User: The target is a bacterial DUF7674 domain-containing protein: MILKHQVMEMLLNACPSFKEPWKEYFDYSYQPGEEQLLYVDLGEFAVHLVNLYKGKSLAEFPDVFEVIERLHIDGDDFVKEAATIGLLEGIQNVAGNIDLNPEIFHEYLKPESKKWWDRLIDFWSGRSPSV

The starting design is an 82-residue minibinder: MTAEEIVELLKEQIEETREKGNIKLADYAEKRLKQALFWKEEGKYEAFYMNLVYVAKELGKEEKDKEFFREVKEAVLKLMKQ

Computed backbone of the complex, before any changes:
Amino acid sequence: MILKHQVMEMLLNACPSFKEPWKEYFDYSYQPGEEQLLYVDLGEFAVHLVNLYKGKSLAEFPDVFEVIERLHIDGDDFVKEAATIGLLEGIQNVAGNIDLNPEIFHEYLKPESKKWWDRLIDFWSGRSPSV
Amino acid sequence: MTAEEIVELLKEQIEETREKGNIKLADYAEKRLKQALFWKEEGKYEAFYMNLVYVAKELGKEEKDKEFFREVKEAVLKLMKQ
């Protein structure tokens, strides 16, 4: 069972290039002892992932998308929701904001995360009444 | 501060951002705020509250207004602890 406090460490291990942006974000966003805001953390990771694609720096993608899959399979209920509505939706929003077709990420998604990605797309397009 | 007051504060900041000429950020923040309100209607309050904080972060970062971001973040955290 993957818990809230484990998520960002797993992503940083899979995505070493995020370590420097993470430090800047963390120093901006938190003071010592403050409660973790996982959804906001995942939004910042979504920015980095889209930037990696835009810069054609894809070497870390296999490990990253394996972690994303693990979050959807082995996460507790909070982590599973954050992985979809925080991270997957975050990627869709960030890509759309820079006119990058978010469907380019579809090929990297593994089965469970791909299912939730597709449900988000269907939900916001009006093809599904729920996620 | 109530959730409704926070939403209104974010709407005001979005319009100030637009008036300063950062249309792309204002449109993005507005879209994210609308998604947050929809998650509230769906009963997904964590997603609602966290999207409010995320919008404040993006607005505060681009406008170099860290105090705005921290104000919204603290207000949201107080509501979540009630």
């Amino acid at each position: 069972m993957i818990l809230k406090h484990q998520v960002m460490e797993m992503l940083l291990n899979a995505c070493p290039s995020f370590k420097e942006p993470w430090k800047e974000y963390f120093d901006y966003s938190y003071q010592p002892g403050e409660e973790q805001l996982l959804y906001v953390d995942l939004g910042e990771f979504a920015v980095h992932l889209v930037n990696l694609y835009k810069g054609k720096s894809l070497a870390e993608f296999p490990d990253v998308f394996e972690v994303i899959e693990r979050l959807h399979i082995d996460g507790d209920d909070f982590v599973k929701e954050a992985a979809t509505i925080g991270l997957l939706e975050g990627i869709q929003n960030v890509a759309g904001n820079i006119d990058l077709n978010p469907e380019i990420f579809h090929e990297y998604l593994k089965p469970e995360s791909k299912k939730w990605w597709d449900r988000l797309i269907d939900f916001w397009s009006g093809r599904s009444p729920s996620v | 501060m109530t959730a409704e007051e926070i939403v209104e504060l974010l709407k005001e900041q979005i319009e100030e951002t637009r008036e300063k000429g950062n249309i792309k950020l204002a449109d993005y923040a507005e879209k994210r705020l609308k998604q947050a309100l929809f998650w509230k209607e769906e009963g997904k309050y964590e997603a609602f509250y966290m999207n409010l904080v995320y919008v404040a972060k993006e607005l505060g970062k681009e406008e170099k207004d860290k105090e705005f971001f921290r104000e919204v973040k603290e207000a949201v955290l107080k509501l979540m602890k009630q």

Where does it sit?

Expert: Binder helix 2 covers target I85, E89, N93, F123 and W124. Helices 3 and 4 lie across target Y28, L37, Y39 and V40, a hydrophobic stretch bordered by acidic E34 and E44. All structures and outcomes here are computed predictions about the interface, not measurements.

User: What does the first trial, W39→I + G60→I + K66→I, do?

Expert: Predicted affinity falls sharply. Binder W39 nestles among target I85, L120, F123, W124 and V131 and hydrogen-bonds to E89, whereas isoleucine only grazes I85. Binder I60 settles against target Y28 as position 66 leaves it. Losing the large indole is a likely cause, though the substitutions are not separated.

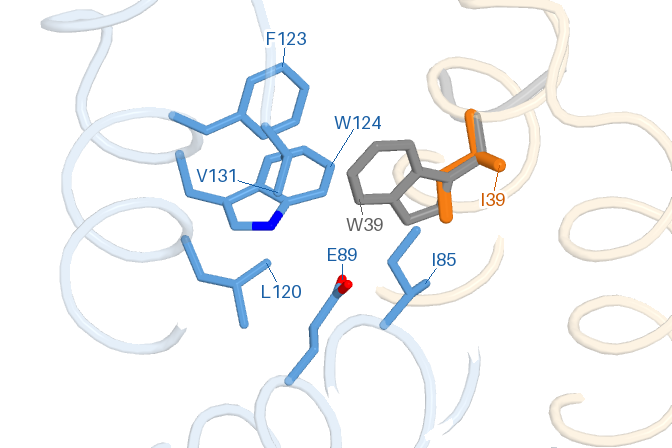
W39→I, with the old side chain gray, the new one orange, and target residues including I85, E89 and W124 blue. Here and below, any dashes link polar atoms that lie close in one sampled model; the text follows the consensus of the predictions, so the two can differ.

User: What about K81→T?

Expert: The ranking hardly moves. Neither side chain at this helix 4 position keeps contact with the target.

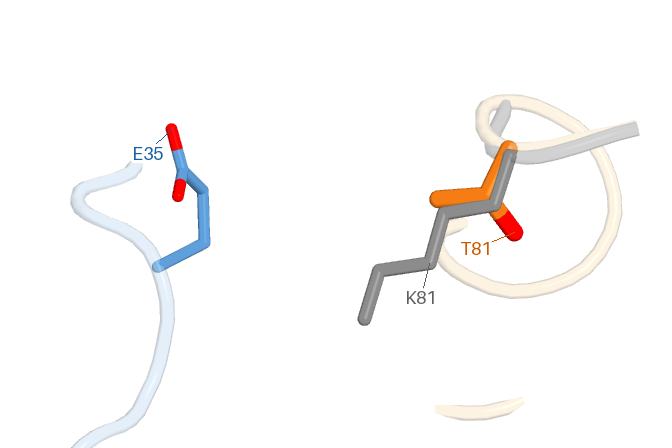
K81→T with target E35.

User: And K73→H?

Expert: It ranks far lower. Binder K73 forms a salt bridge with target E34 and a hydrogen bond to the S29 backbone. Histidine touches target Y30 and L37 but makes neither bond, probably because it is shorter and mostly uncharged.

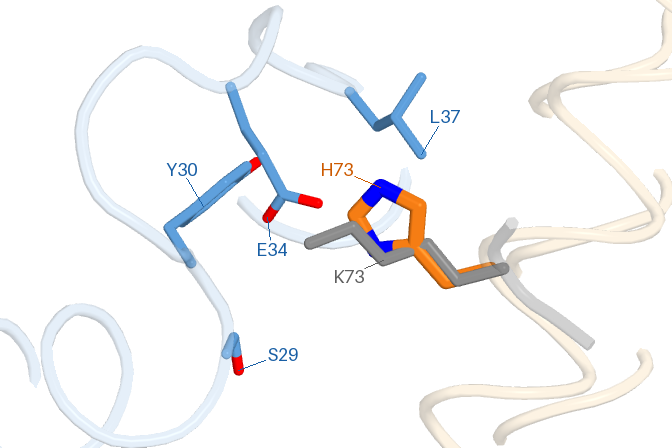
K73→H with target S29, Y30, E34 and L37.

User: How does V53→F fare?

Expert: Predicted affinity holds steady. Both side chains rest on target V40, so the larger ring finds no new partner.

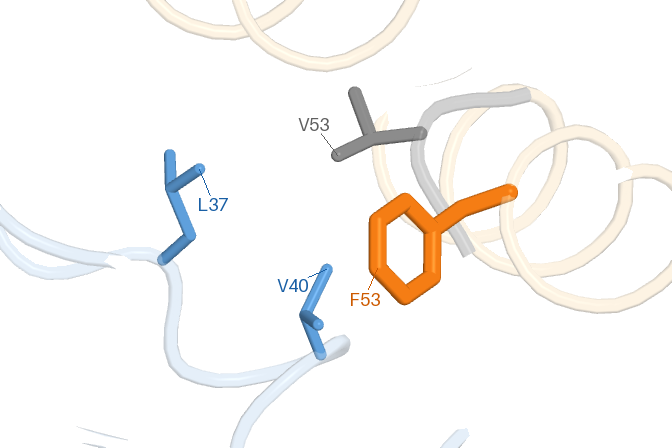
V53→F with target L37 and V40.

User: What happens with N51→S?

Expert: Predicted affinity rises, and this design becomes the incumbent, the base for subsequent substitutions. Neither residue has a lasting target contact, so the contacts do not explain the gain.

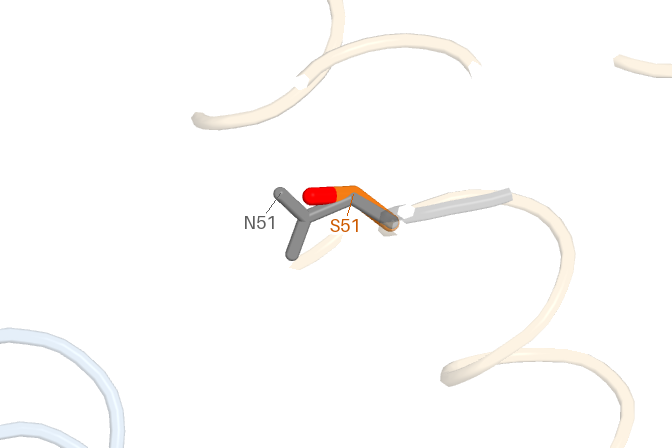
N51→S, with no target residue near enough to draw.

User: And Y28→R + Y54→R + K81→Q?

Expert: This ranks lower than the incumbent, and the binder adopts a different pose. Binder Y28 lies against target N93 and N97, while its replacement just brushes W124. Position 54 leaves target G43 for a salt bridge with E89 and hydrogen bonds to the I85 and G86 backbones. Position 81 stays clear. The new bonds apparently do not make up for the rearrangement.

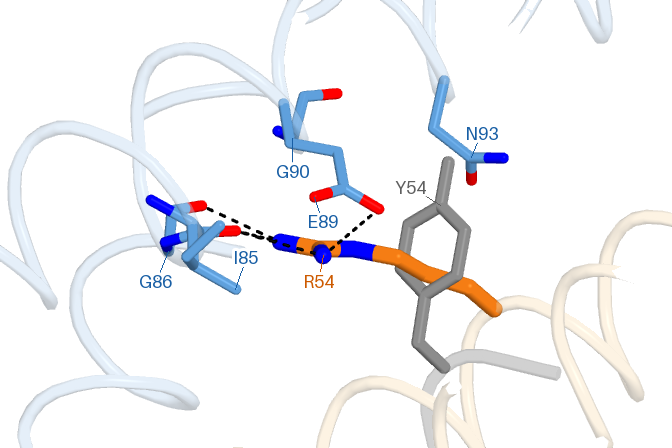
Y54→R near target I85, G86, E89 and N93, with the old binder laid onto the new pose.

User: What about A47→I + M50→E + L77→R?

Expert: It ranks higher, and all three join S51 in the incumbent. Binder I47 fits against target Y39 and I85, which alanine scarcely reaches. E50 keeps methionine's contacts with target L37 and Y39 and adds hydrogen bonds to the backbone of L38, Y39 and V40, whose amide NH groups are natural partners for a carboxylate. Where L77 only skims target L37, R77 lies against it, pairs with E34 and bonds to the E35 backbone. This trial alone cannot divide the credit.

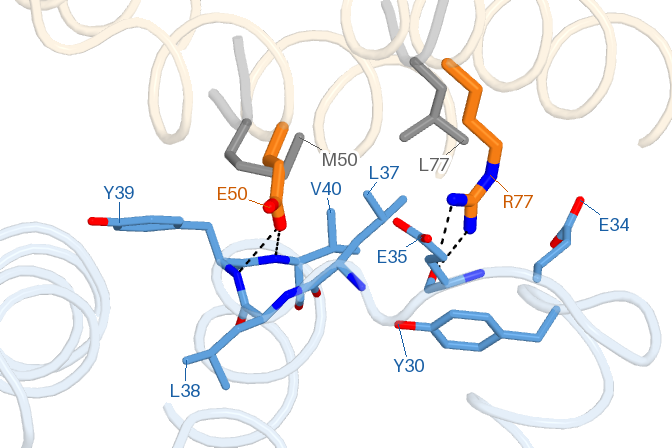
M50→E + L77→R with target E34, E35 and L37 through V40.

User: What does K24→Q do?

Expert: Predicted affinity is essentially unchanged. Glutamine keeps lysine's hydrogen bond to the target N97 backbone, so the charge seems dispensable.

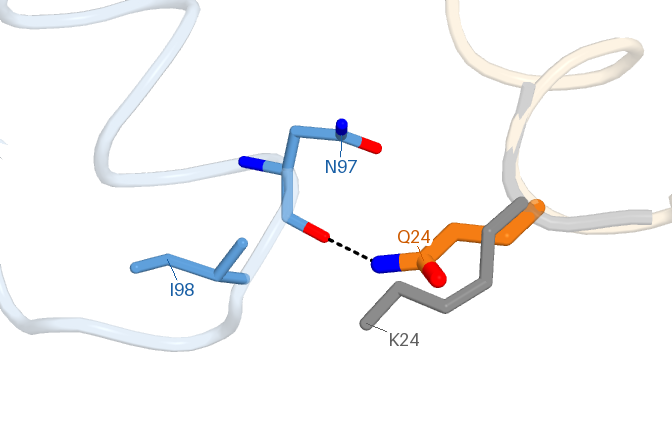
K24→Q with target N97 and I98.

User: And Q35→L + E46→A + I47→M?

Expert: Predicted affinity falls, and the pose shifts. Binder Q35 hydrogen-bonds to target N93 and touches W124; leucine cannot make that bond and meets I85 instead. A46 keeps target F78 but loses Y39, and M47 moves from target Y39 and I85 to D77, F78 and E81. With so much moving, no single substitution takes the blame.

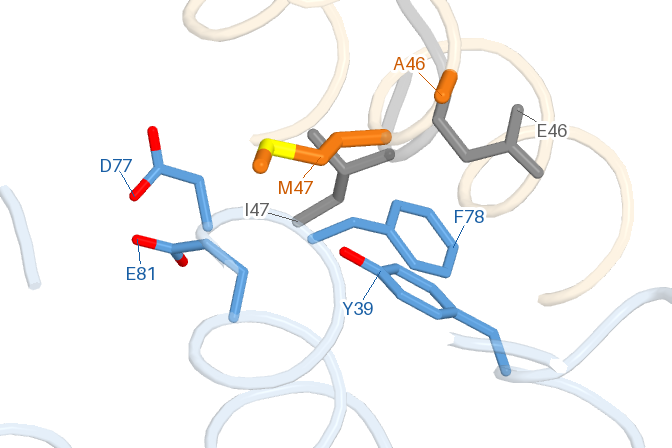
E46→A + I47→M near target Y39, D77, F78 and E81, with the old binder laid onto the new pose.

User: How does K24→W fare?

Expert: It ranks level with the incumbent. Tryptophan leans on target N97 without the backbone hydrogen bond, suggesting that this bond is replaceable too.

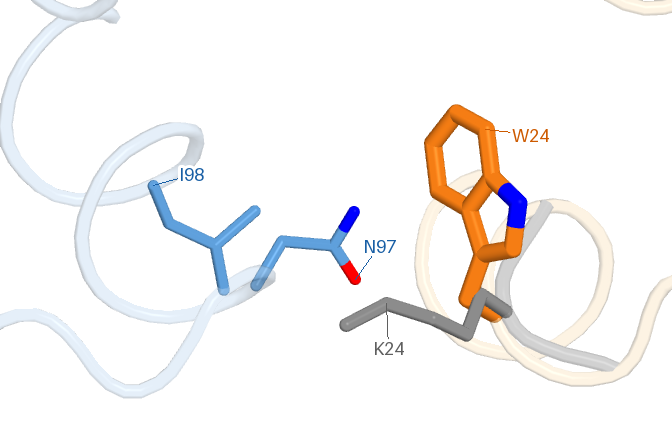
K24→W with target N97 and I98.

User: What about D27→N?

Expert: The ranking stays about the same. Binder position 27 has no persistent target contact, charged or neutral.

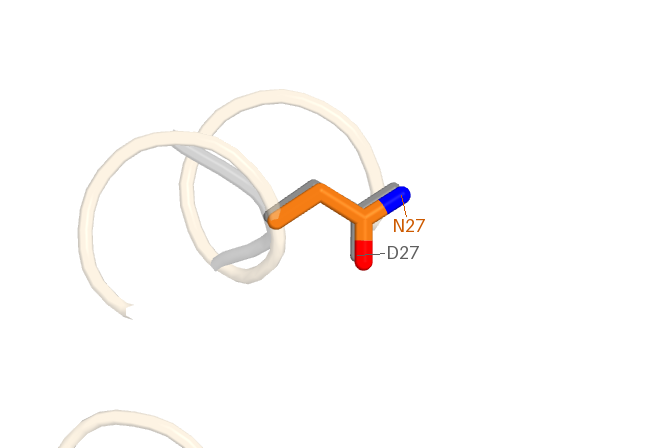
D27→N, with no target residue near enough to draw.

User: And F38→V?

Expert: Predicted affinity falls. Binder F38 sits against the rings of target F123 and W124, and valine, presumably too short, loses both.

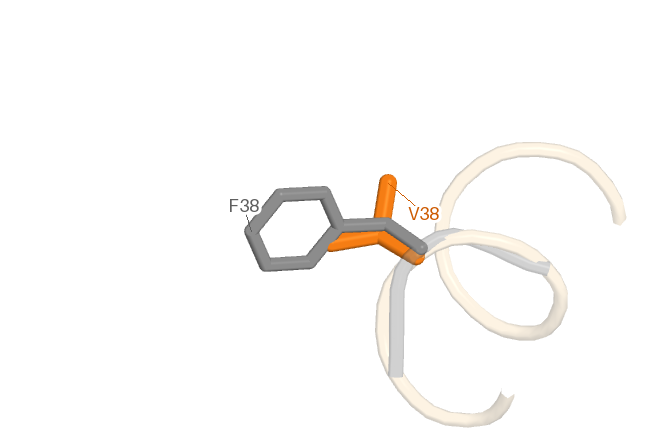
F38→V, with the old binder laid onto the new pose and no target residue near enough to draw.

User: What does F38→Y do?

Expert: There is little change in predicted affinity. Tyrosine retains target F123 and W124, which, alongside the valine result, suggests that the ring's reach matters.

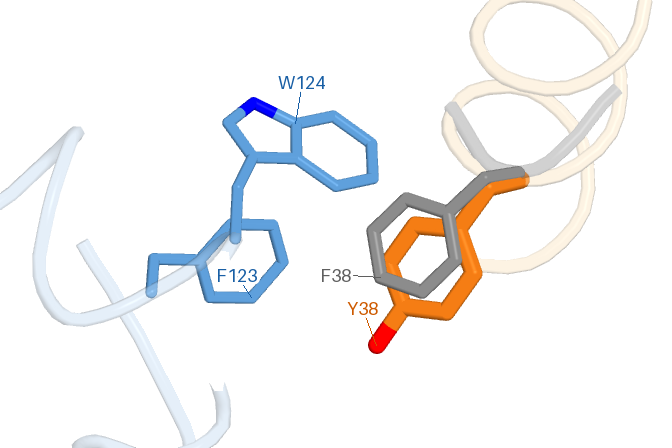
F38→Y with target F123 and W124.

User: What happens with R77→L?

Expert: This reversion ranks about the same, and the incumbent keeps R77. Leucine still touches target E34 and L37, but the salt bridge and backbone bond disappear. They seem unnecessary, although new contacts elsewhere, such as binder K61 pairing with target E44, may compensate.

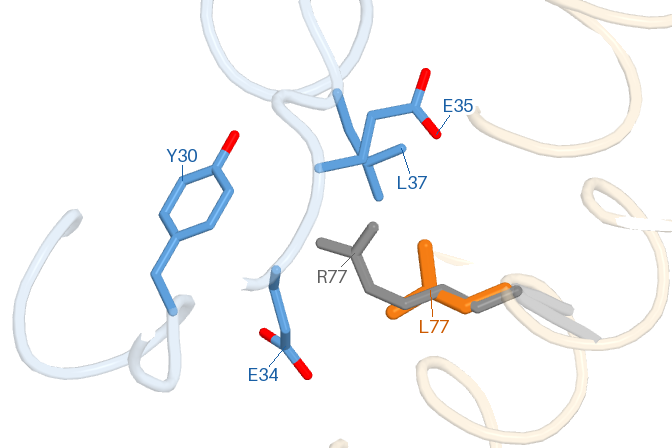
R77→L with target Y30, E34, E35 and L37.

User: And I47→A?

Expert: Predicted affinity barely changes, so I47 stays. Alanine keeps target Y39 and gives up I85. Since positions 47 and 77 can each revert without clear cost, E50 is the likeliest source of the trio's gain, though that is an inference.

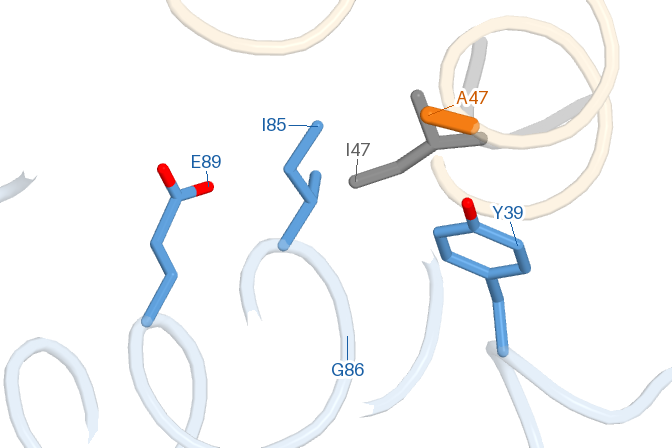
I47→A with target Y39, I85, G86 and E89.

User: How does Q35→I + V53→Y + R70→F fare?

Expert: It ranks far below the incumbent. Binder I35 still meets target W124 but loses the N93 hydrogen bond. Y53 keeps target L37 and V40 and adds a bond to the S29 backbone, while position 70 only grazes target Q31 either way. Both trials that make position 35 hydrophobic rank lower, which points to the N93 bond, but neither isolates it.

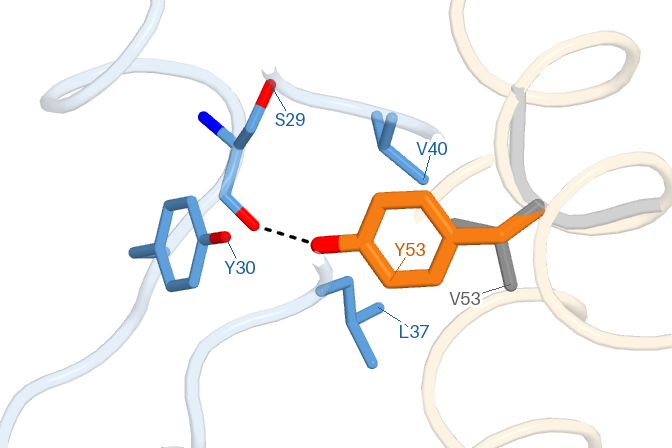
V53→Y with target S29, Y30, L37 and V40.

User: What about E50→I + G60→W + K66→A?

Expert: Predicted affinity falls steeply. Binder I50 still touches target Y39 but loses L37 and the backbone hydrogen bonds. W60, like glycine, hardly reaches target Y28, and A66 gives up lysine's contact with that ring. This fits an important role for E50, although the other substitutions may contribute.

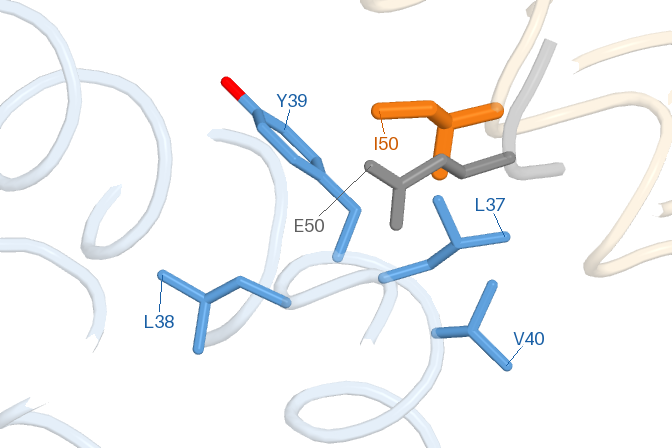
E50→I with target L37, L38, Y39 and V40.

User: Which design ranks highest overall?

Expert: The incumbent, carrying A47→I + M50→E + N51→S + L77→R, ranks far higher than the start, and its interface is predicted with confidence: MTAEEIVELLKEQIEETREKGNIKLADYAEKRLKQALFWKEEGKYEIFYESLVYVAKELGKEEKDKEFFREVKEAVRKLMKQ

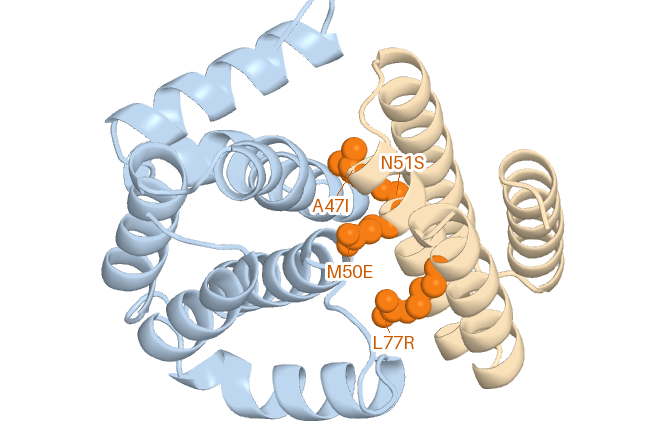
The final complex, with the target pale blue, the binder pale orange and the side chains that differ from the start as orange spheres.

User: What does this target want from a binder?

Expert: On binder helix 2, the predictions favor phenylalanine or tyrosine at 38, against target F123 and W124. Combined substitutions also suggest keeping W39, for its broad packing and bond to target E89, and Q35, for its bond to target N93. On helix 3, they favor serine over asparagine at 51, for unclear reasons, and probably glutamate at 50, facing the target backbone from L38 to V40. On helix 4, they favor the long, positive K73, reaching target S29 and E34.

Binder positions 24, 27, 47, 53, 77 and 81 tolerate the single substitutions tried. The predictions argue against valine at 38, histidine at 73 and, less directly, aliphatic replacements that remove the hydrogen bonds at 35, 39 or 50.